Nanobody mutations against a Cryobacterium Hpt domain

The site on this Hpt domain-containing protein from Cryobacterium poses a mixed chemical problem. Its helices set oily side chains among arginines, aspartates and serines, so a binder has to cover nonpolar surface while accommodating the charged and polar groups beside it.

Target sequence: MSSLVDPATLQRLRRDLGGDVAIQNRFVNDFLDLWHNRELRLCRALATADLEDADIVLLSIRSSSQMLGAVRLENTAGLLHRTLKDQDLPGCRQQLPRLAAVATDTCLALSRYIAR

Starting nanobody: EVQLLESGGGLVQPGGSLRLSCAASGRGGFLFWMGWFRQAPGKGREFVATIIVDEGATYYGDSVKGRFTISRDNSKNTAYLQMNSLRAEDTAVYYCAAQYASDDSSGNLVTTDYWGQGTQVTVSS

Folding the sequences together gives this model.
Amino acid sequence: MSSLVDPATLQRLRRDLGGDVAIQNRFVNDFLDLWHNRELRLCRALATADLEDADIVLLSIRSSSQMLGAVRLENTAGLLHRTLKDQDLPGCRQQLPRLAAVATDTCLALSRYIAR
Amino acid sequence: EVQLLESGGGLVQPGGSLRLSCAASGRGGFLFWMGWFRQAPGKGREFVATIIVDEGATYYGDSVKGRFTISRDNSKNTAYLQMNSLRAEDTAVYYCAAQYASDDSSGNLVTTDYWGQGTQVTVSS
Repeated sequence: MSSLVDPATLQRLRRDLGGDVAIQNRFVNDFLDLWHNRELRLCRALATADLEDADIVLLSIRSSSQMLGAVRLENTAGLLHRTLKDQDLPGCRQQLPRLAAVATDTCLALSRYIAR
Repeated sequence: EVQLLESGGGLVQPGGSLRLSCAASGRGGFLFWMGWFRQAPGKGREFVATIIVDEGATYYGDSVKGRFTISRDNSKNTAYLQMNSLRAEDTAVYYCAAQYASDDSSGNLVTTDYWGQGTQVTVSS
């Protein structure tokens, strides 16, 4: 359960922002608000074999997940990204439901973090 | 392997404006964010502004919100900080920073932070 979001990473982010909780909460809220569009962009890129755009979206997901301590989402996106680098588009599409499920759980965990 | 070149600093009167530029060169992988931090004499480093490259989202420290604007040229690895309504307390060395991400040989995401040499901004009446 606690492997979804690492609280120590979020505390380090807050410290890097000068202790500003409001800026951190905006990072989290922006992540939550943009997730649906990121998922759609990834699905479209995979459906149209746009490997360059899929690569960009996955790096964005992995980097933003790492910044927020979303360890499981980072790792799940990393596995999909490795499959993309092998140019295995059917394999990537097969991983999308798991990515979406992990993202749903991650977004819920982040929502609880900022609601406290 | 990545170098950040800042420019645009200088001496300005209170209420004036300056525009800082930060050009990233070299190979570092996926550019995730660019931003500015500043350090005044005798003080710690203060967060000024950041832009998330792919999303374009911008964030500002409380002391500069409403006066400073960060932007980026999407076709270049160059960020800009427009500083308006400058005050004496804005006097500092301004450091550009950027974070790049890439995969190591095991496929793990590795991030690296790069910093510029800094540019002096002096606001004096």

All structures and changes in binding described here come from computation, not measurement. Numbering runs sequentially along each chain rather than by an antibody scheme, and residues are the nanobody's unless marked as the target's. The starting design is the first running best.

1. Problem: What do Y59W in CDR2 and T111N in CDR3 do? Solution: Predicted affinity is much lower. Y59 rests against target I23, R26 and F27 and hydrogen-bonds to target D30, while T111 hydrogen-bonds to target Q66. The variant has no reliable modelled structure, so the larger ring and the amide cannot be judged separately.

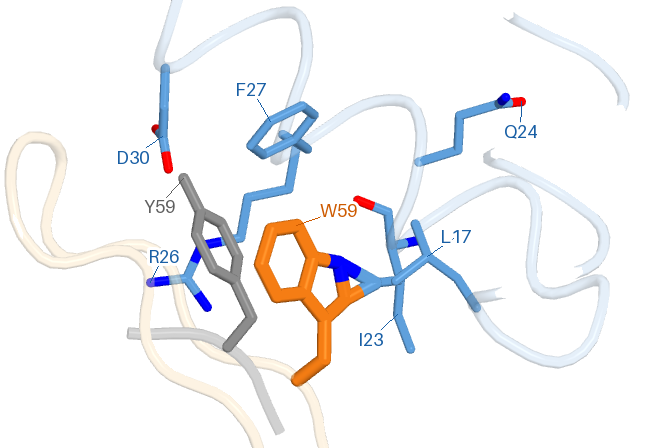
Y59W near target I23, R26, F27 and D30, with the old side chain gray, the new one orange and target residues blue. Only one of the repeated predictions is pictured each time, with dashes for its possible hydrogen bonds; some don't hold up in repeat predictions, and the text doesn't count them.

2. Problem: How does Y59V fare with the CDR3 mutations D103E and L109Y? Solution: Computed binding goes down sharply. In the running best, D103 forms salt bridges with target R62 and K85, and L109 lies against target R62 and Q66. The new contacts are too uncertain to interpret.

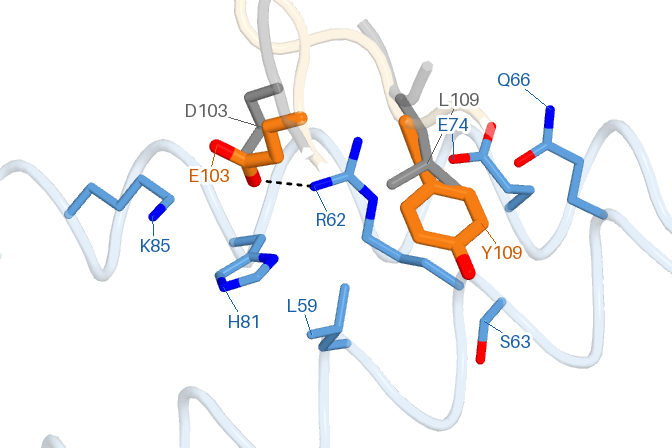
L109Y and D103E near target R62, Q66 and K85.

3. Problem: What follows from F30Y and F32Y in CDR1 with D54K in CDR2? Solution: They are predicted to diminish binding. Y30 gains a hydrogen bond to target S60, but Y32 loses the phenylalanine's contact with target M67. K54 touches target I56, giving up a salt bridge to target R41 and a hydrogen bond to target S60. A positive charge near that arginine plausibly contributes to the decline.

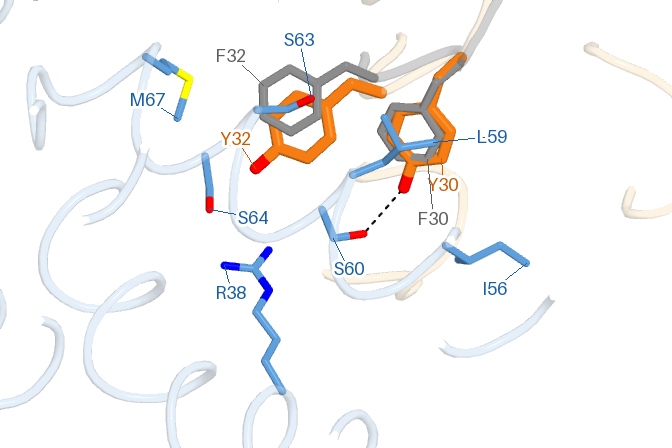
F30Y and F32Y near target L59, S60, S63 and M67.

4. Problem: What about M34S in CDR1 with D103E? Solution: Predicted affinity is lower. Neither residue at 34 touches the target consistently, and E103 keeps the salt bridges to target R62 and K85, so the contacts leave this result unexplained.

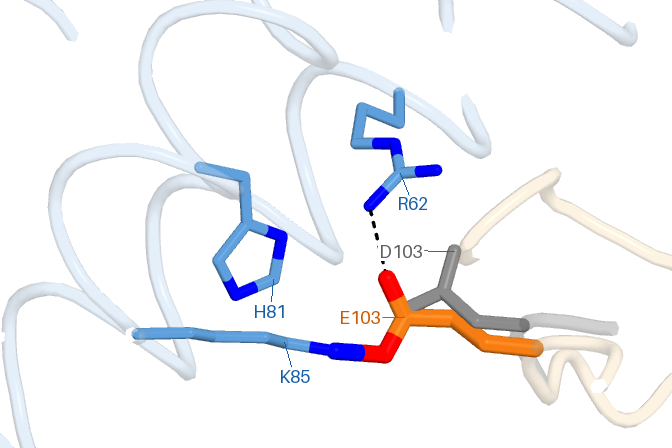
D103E near target R62, H81 and K85.

5. Problem: How does M34R fare with the CDR2 mutations D54L and A57N? Solution: Computed binding goes up, and this variant becomes the running best. L54 trades the aspartate's polar bonds for nonpolar contact with target I56. Where A57 only grazes target D30, N57 hydrogen-bonds to it. R34 has no lasting target contact, and E55 loses packing against target R38. The new CDR2 contacts may outweigh the losses, but no mutation is isolated.

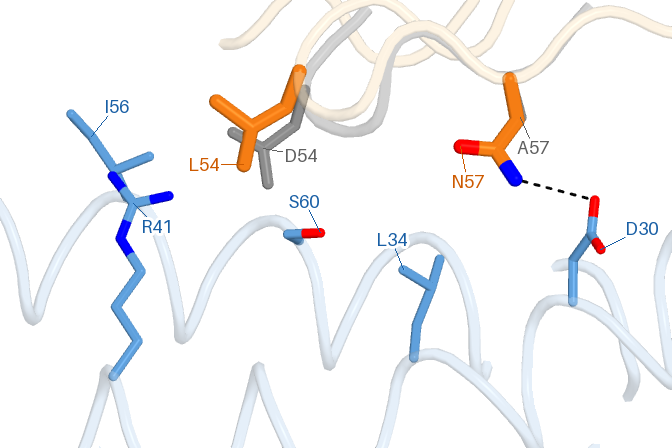
D54L and A57N near target D30, R41 and I56.

6. Problem: What happens with L54E and N57L? Solution: The pair is predicted to boost binding and is carried forward, with R34, as the running best. E54 restores the salt bridge to target R41 while still touching target I56; glutamate, a methylene longer than aspartate, seems able to serve both. L57 exchanges a hydrogen bond for packing against target D30 and L34, and E55 loses a hydrogen bond to target S60. Either mutation could drive the gain.

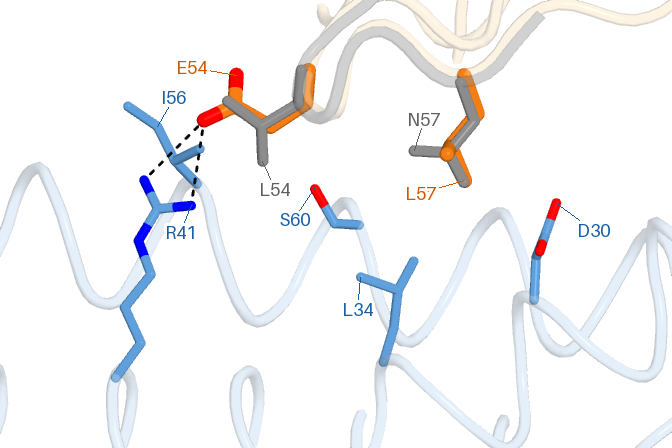
L54E and N57L near target D30, L34, R41 and I56.

7. Problem: What do Y100D, A101V and D103E do in CDR3? Solution: Computed binding goes down. Position 100 still lacks a steady partner, 101 still brushes target S63, and 103 retains its salt bridges. However, L109 loses its backbone hydrogen bond to target Q66, suggesting a shifted loop.

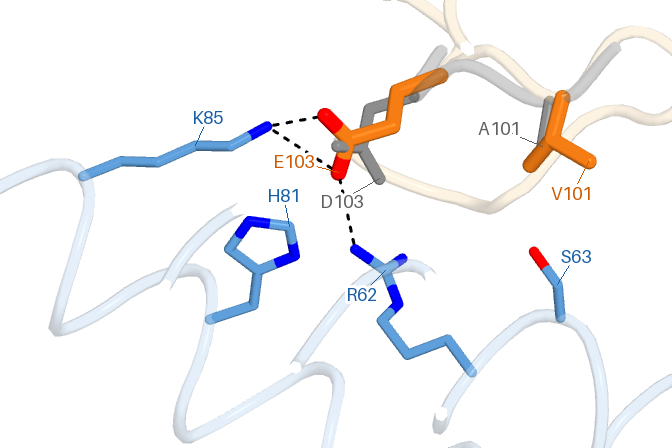
D103E and A101V near target R62, S63 and K85.

8. Problem: What about S106E and L109I in the same loop? Solution: Predicted affinity is far lower. The backbone hydrogen bond from S106 to target R82 gives way to a glancing contact. I109 keeps target R62 and reaches target E74, but loses target S63 and the backbone bond to target Q66. The loop may depend on these backbone anchors.

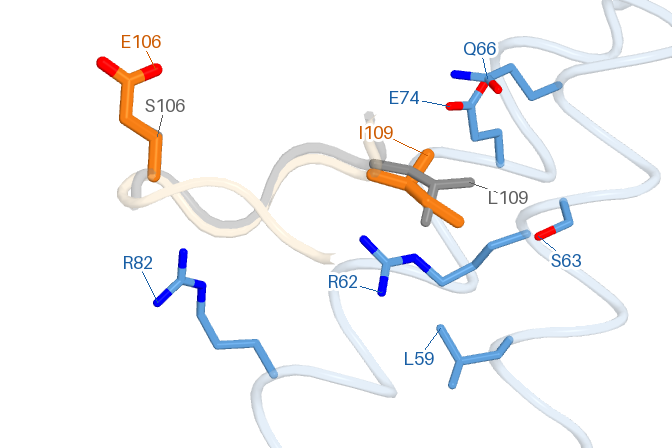
L109I and S106E near target R62, Q66, E74 and R82.

9. Problem: How do F32Y, E55L and D103Y, one in each CDR, fare? Solution: They are predicted to diminish binding greatly, and no dependable complex emerges. The variant removes the acids that pair with target R38, R62 and K85, a likely cost, and adds a hydroxyl to the ring beside target M67.

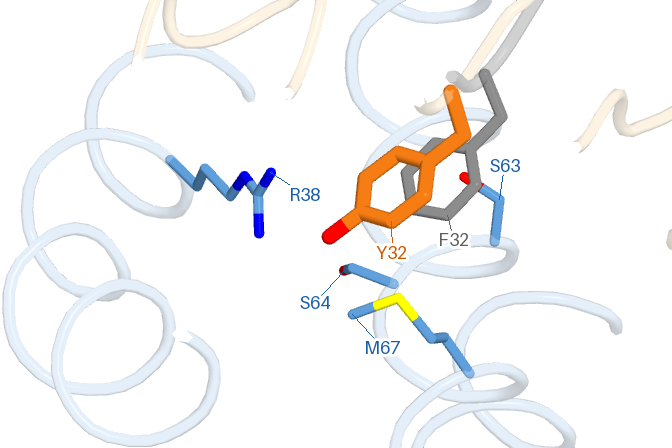
F32Y near target S63, S64 and M67.

10. Problem: What follows from F30Y, E55V and, in CDR3, G107A? Solution: Computed binding goes down steeply. Y30 still lies against target L59 and S60, and A107 keeps the backbone bond to target R62. V55 touches target L34 but cannot pair with target R38. That lost salt bridge may matter, though E54 also leaves target I56 and L109 loses its bond to target Q66.

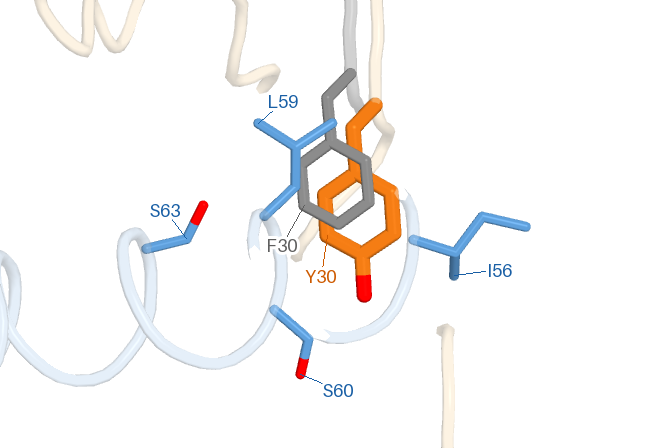
F30Y near target L59 and S60.

11. Problem: What do F30Y, D103S and L109R do? Solution: Predicted affinity is much lower, with no trustworthy binding geometry. Serine cannot replace the salt bridges of D103, and arginine brings positive charge to a position beside target R62, so repulsion is a reasonable guess.

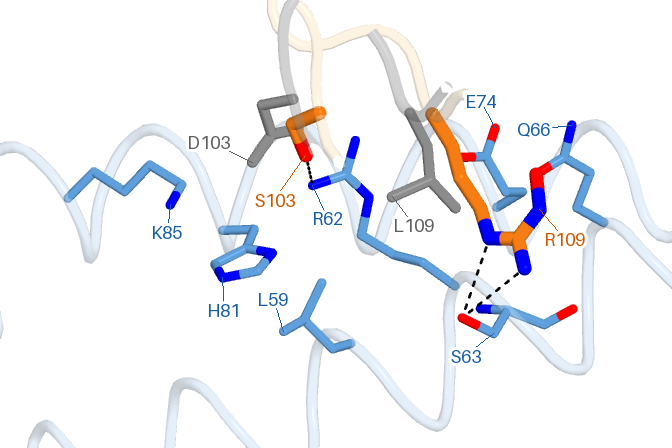
L109R and D103S near target R62, Q66 and K85.

12. Problem: How does Y59E fare with L109I? Solution: Computed binding is essentially unchanged, and the running best stays. E59 loses target F27 and sits near the like charge of target D30. I109 keeps the backbone bond to target Q66 and adds contact with target E74. W33 now meets target L17 and F27, and F37 replaces F47 against target L17, which may compensate.

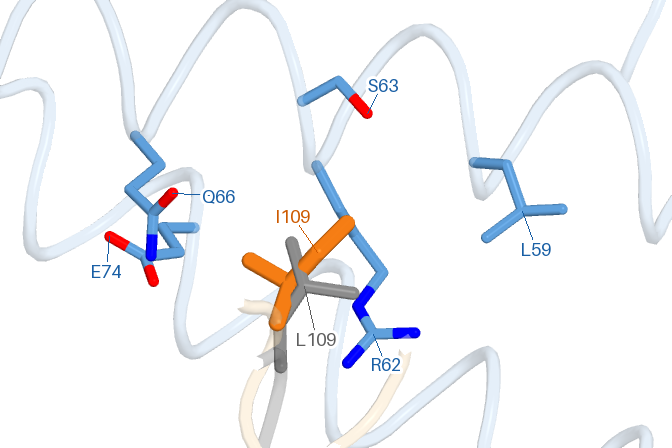
L109I near target R62, S63, Q66 and E74.

13. Problem: What about F30L, Y59F and, in CDR3, N108R? Solution: This set is predicted to diminish binding severely. It removes the ring lying on target L59 and the hydroxyl bonded to target D30, and adds positive charge where N108 skims target R62. Without a credible model of the complex, the cause stays open.

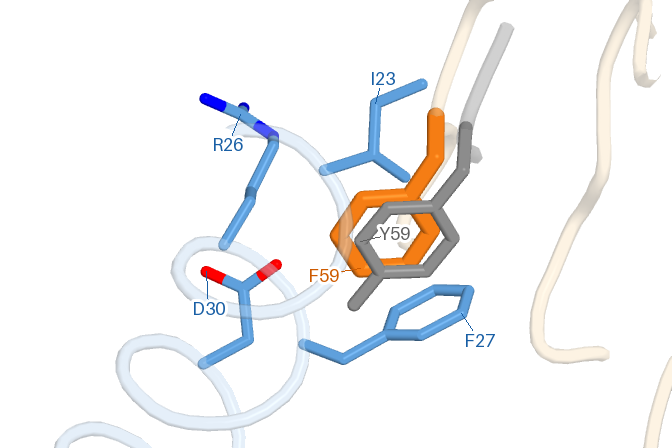
Y59F near target R26, F27 and D30.

14. Problem: What happens with L57G and Y59T in CDR2? Solution: Predicted affinity is far lower. Glycine gives up the leucine's packing against target D30 and L34. T59 reaches only target R26, losing target F27 and the hydrogen bond to target D30. Smaller side chains probably leave this patch poorly covered, despite new contacts from F37 and I52.

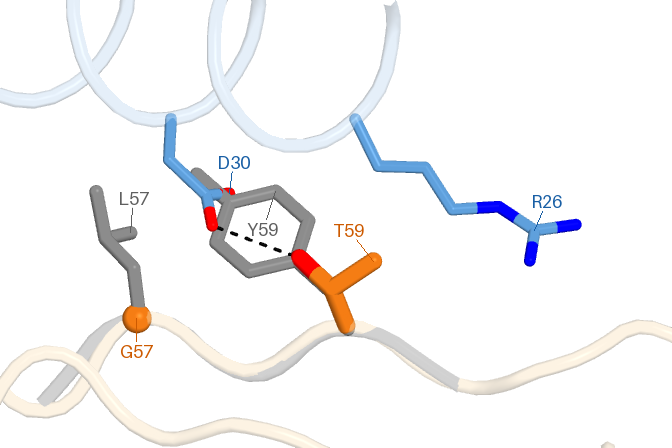
Y59T and L57G near target R26 and D30, with the old binder overlaid on the new pose.

15. Problem: What do F30L and the CDR2 mutations I52T and E54D do? Solution: Computed binding goes down markedly, and the variant cannot be placed reliably. I52 has no stable target contact to lose, whereas E54 spans target R41 and I56. Shortening that acid or removing the F30 ring could be responsible, as could a change in loop shape.

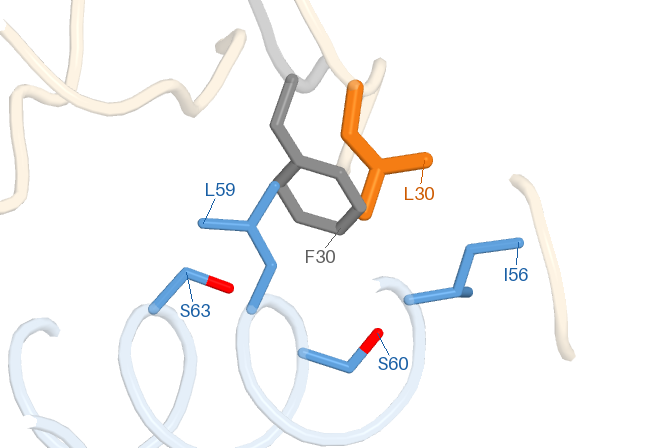
F30L near target I56, L59 and S60.

16. Problem: How do L109Y and T111L fare? Solution: Predicted affinity is lower. Y109 adds contact with target L59 and E74 and a hydrogen bond to target S63, while L111 touches target Q66 without the threonine's hydrogen bond. S106 and G107 lose their backbone bonds to target R82 and R62, so the added bulk may displace CDR3.

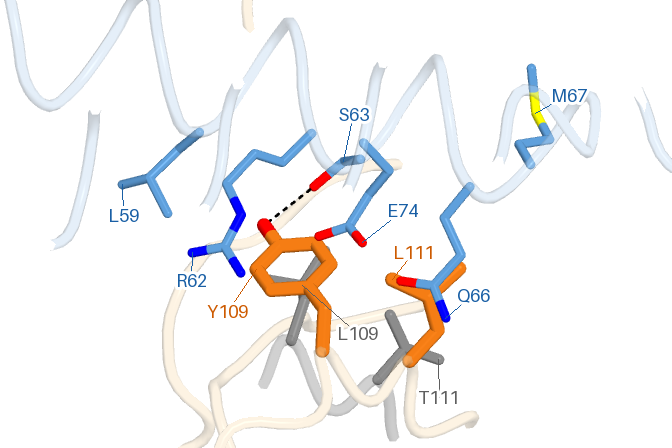
L109Y and T111L near target L59, S63, Q66 and E74.

17. Problem: What follows from E54W and L109H? Solution: They are predicted to diminish binding strongly. W54 lies against target R41 and I56 but forms no salt bridge. H109 gains a hydrogen bond to target S63 and loses the backbone bond to target Q66. The new contacts apparently fail to repay those losses.

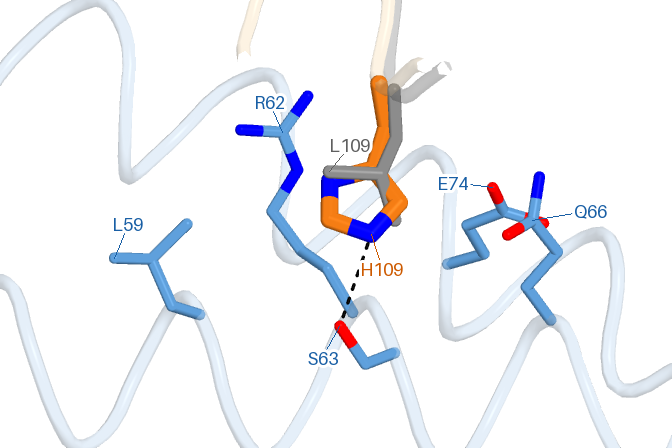
L109H near target R62, S63 and Q66.

The overall best is variant 6, which carries M34R, D54E and A57L relative to the start and has much higher predicted affinity.

Final sequence: EVQLLESGGGLVQPGGSLRLSCAASGRGGFLFWRGWFRQAPGKGREFVATIIVEEGLTYYGDSVKGRFTISRDNSKNTAYLQMNSLRAEDTAVYYCAAQYASDDSSGNLVTTDYWGQGTQVTVSS

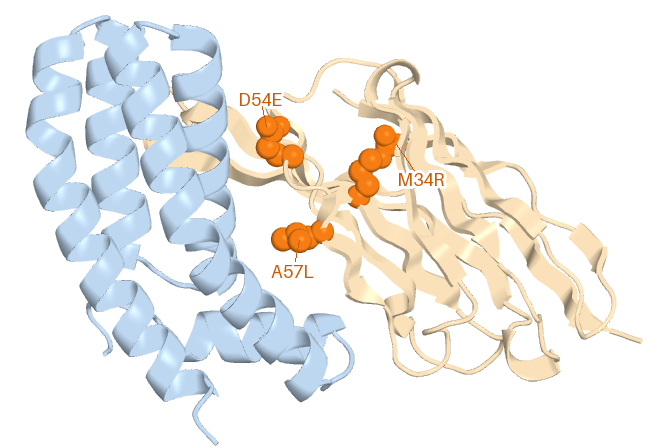
The final complex, with the target pale blue, the binder pale orange and side chains that differ from the start as orange spheres.

Against this target, the predictions favor acids facing its basic residues: E54 at target R41, long enough to touch target I56 too, E55 at target R38, and D103 at target R62 and K85. They also favor nonpolar cover, with F30 and F32 along the target helix from L59 to M67, framework F47 at target L17 and I23, and L57 and Y59 around target F27, D30 and L34. In CDR3 they favor a medium aliphatic residue at 109, a hydrogen-bonding threonine at 111, and intact backbone bonds to target R62, Q66 and R82. Because the mutations come in groups, each preference is an inference. Predicted binding suffers in variants that remove the acid at 55 or 103, shrink 57 and 59 together, or put a ring or positive charge at 54 or 109.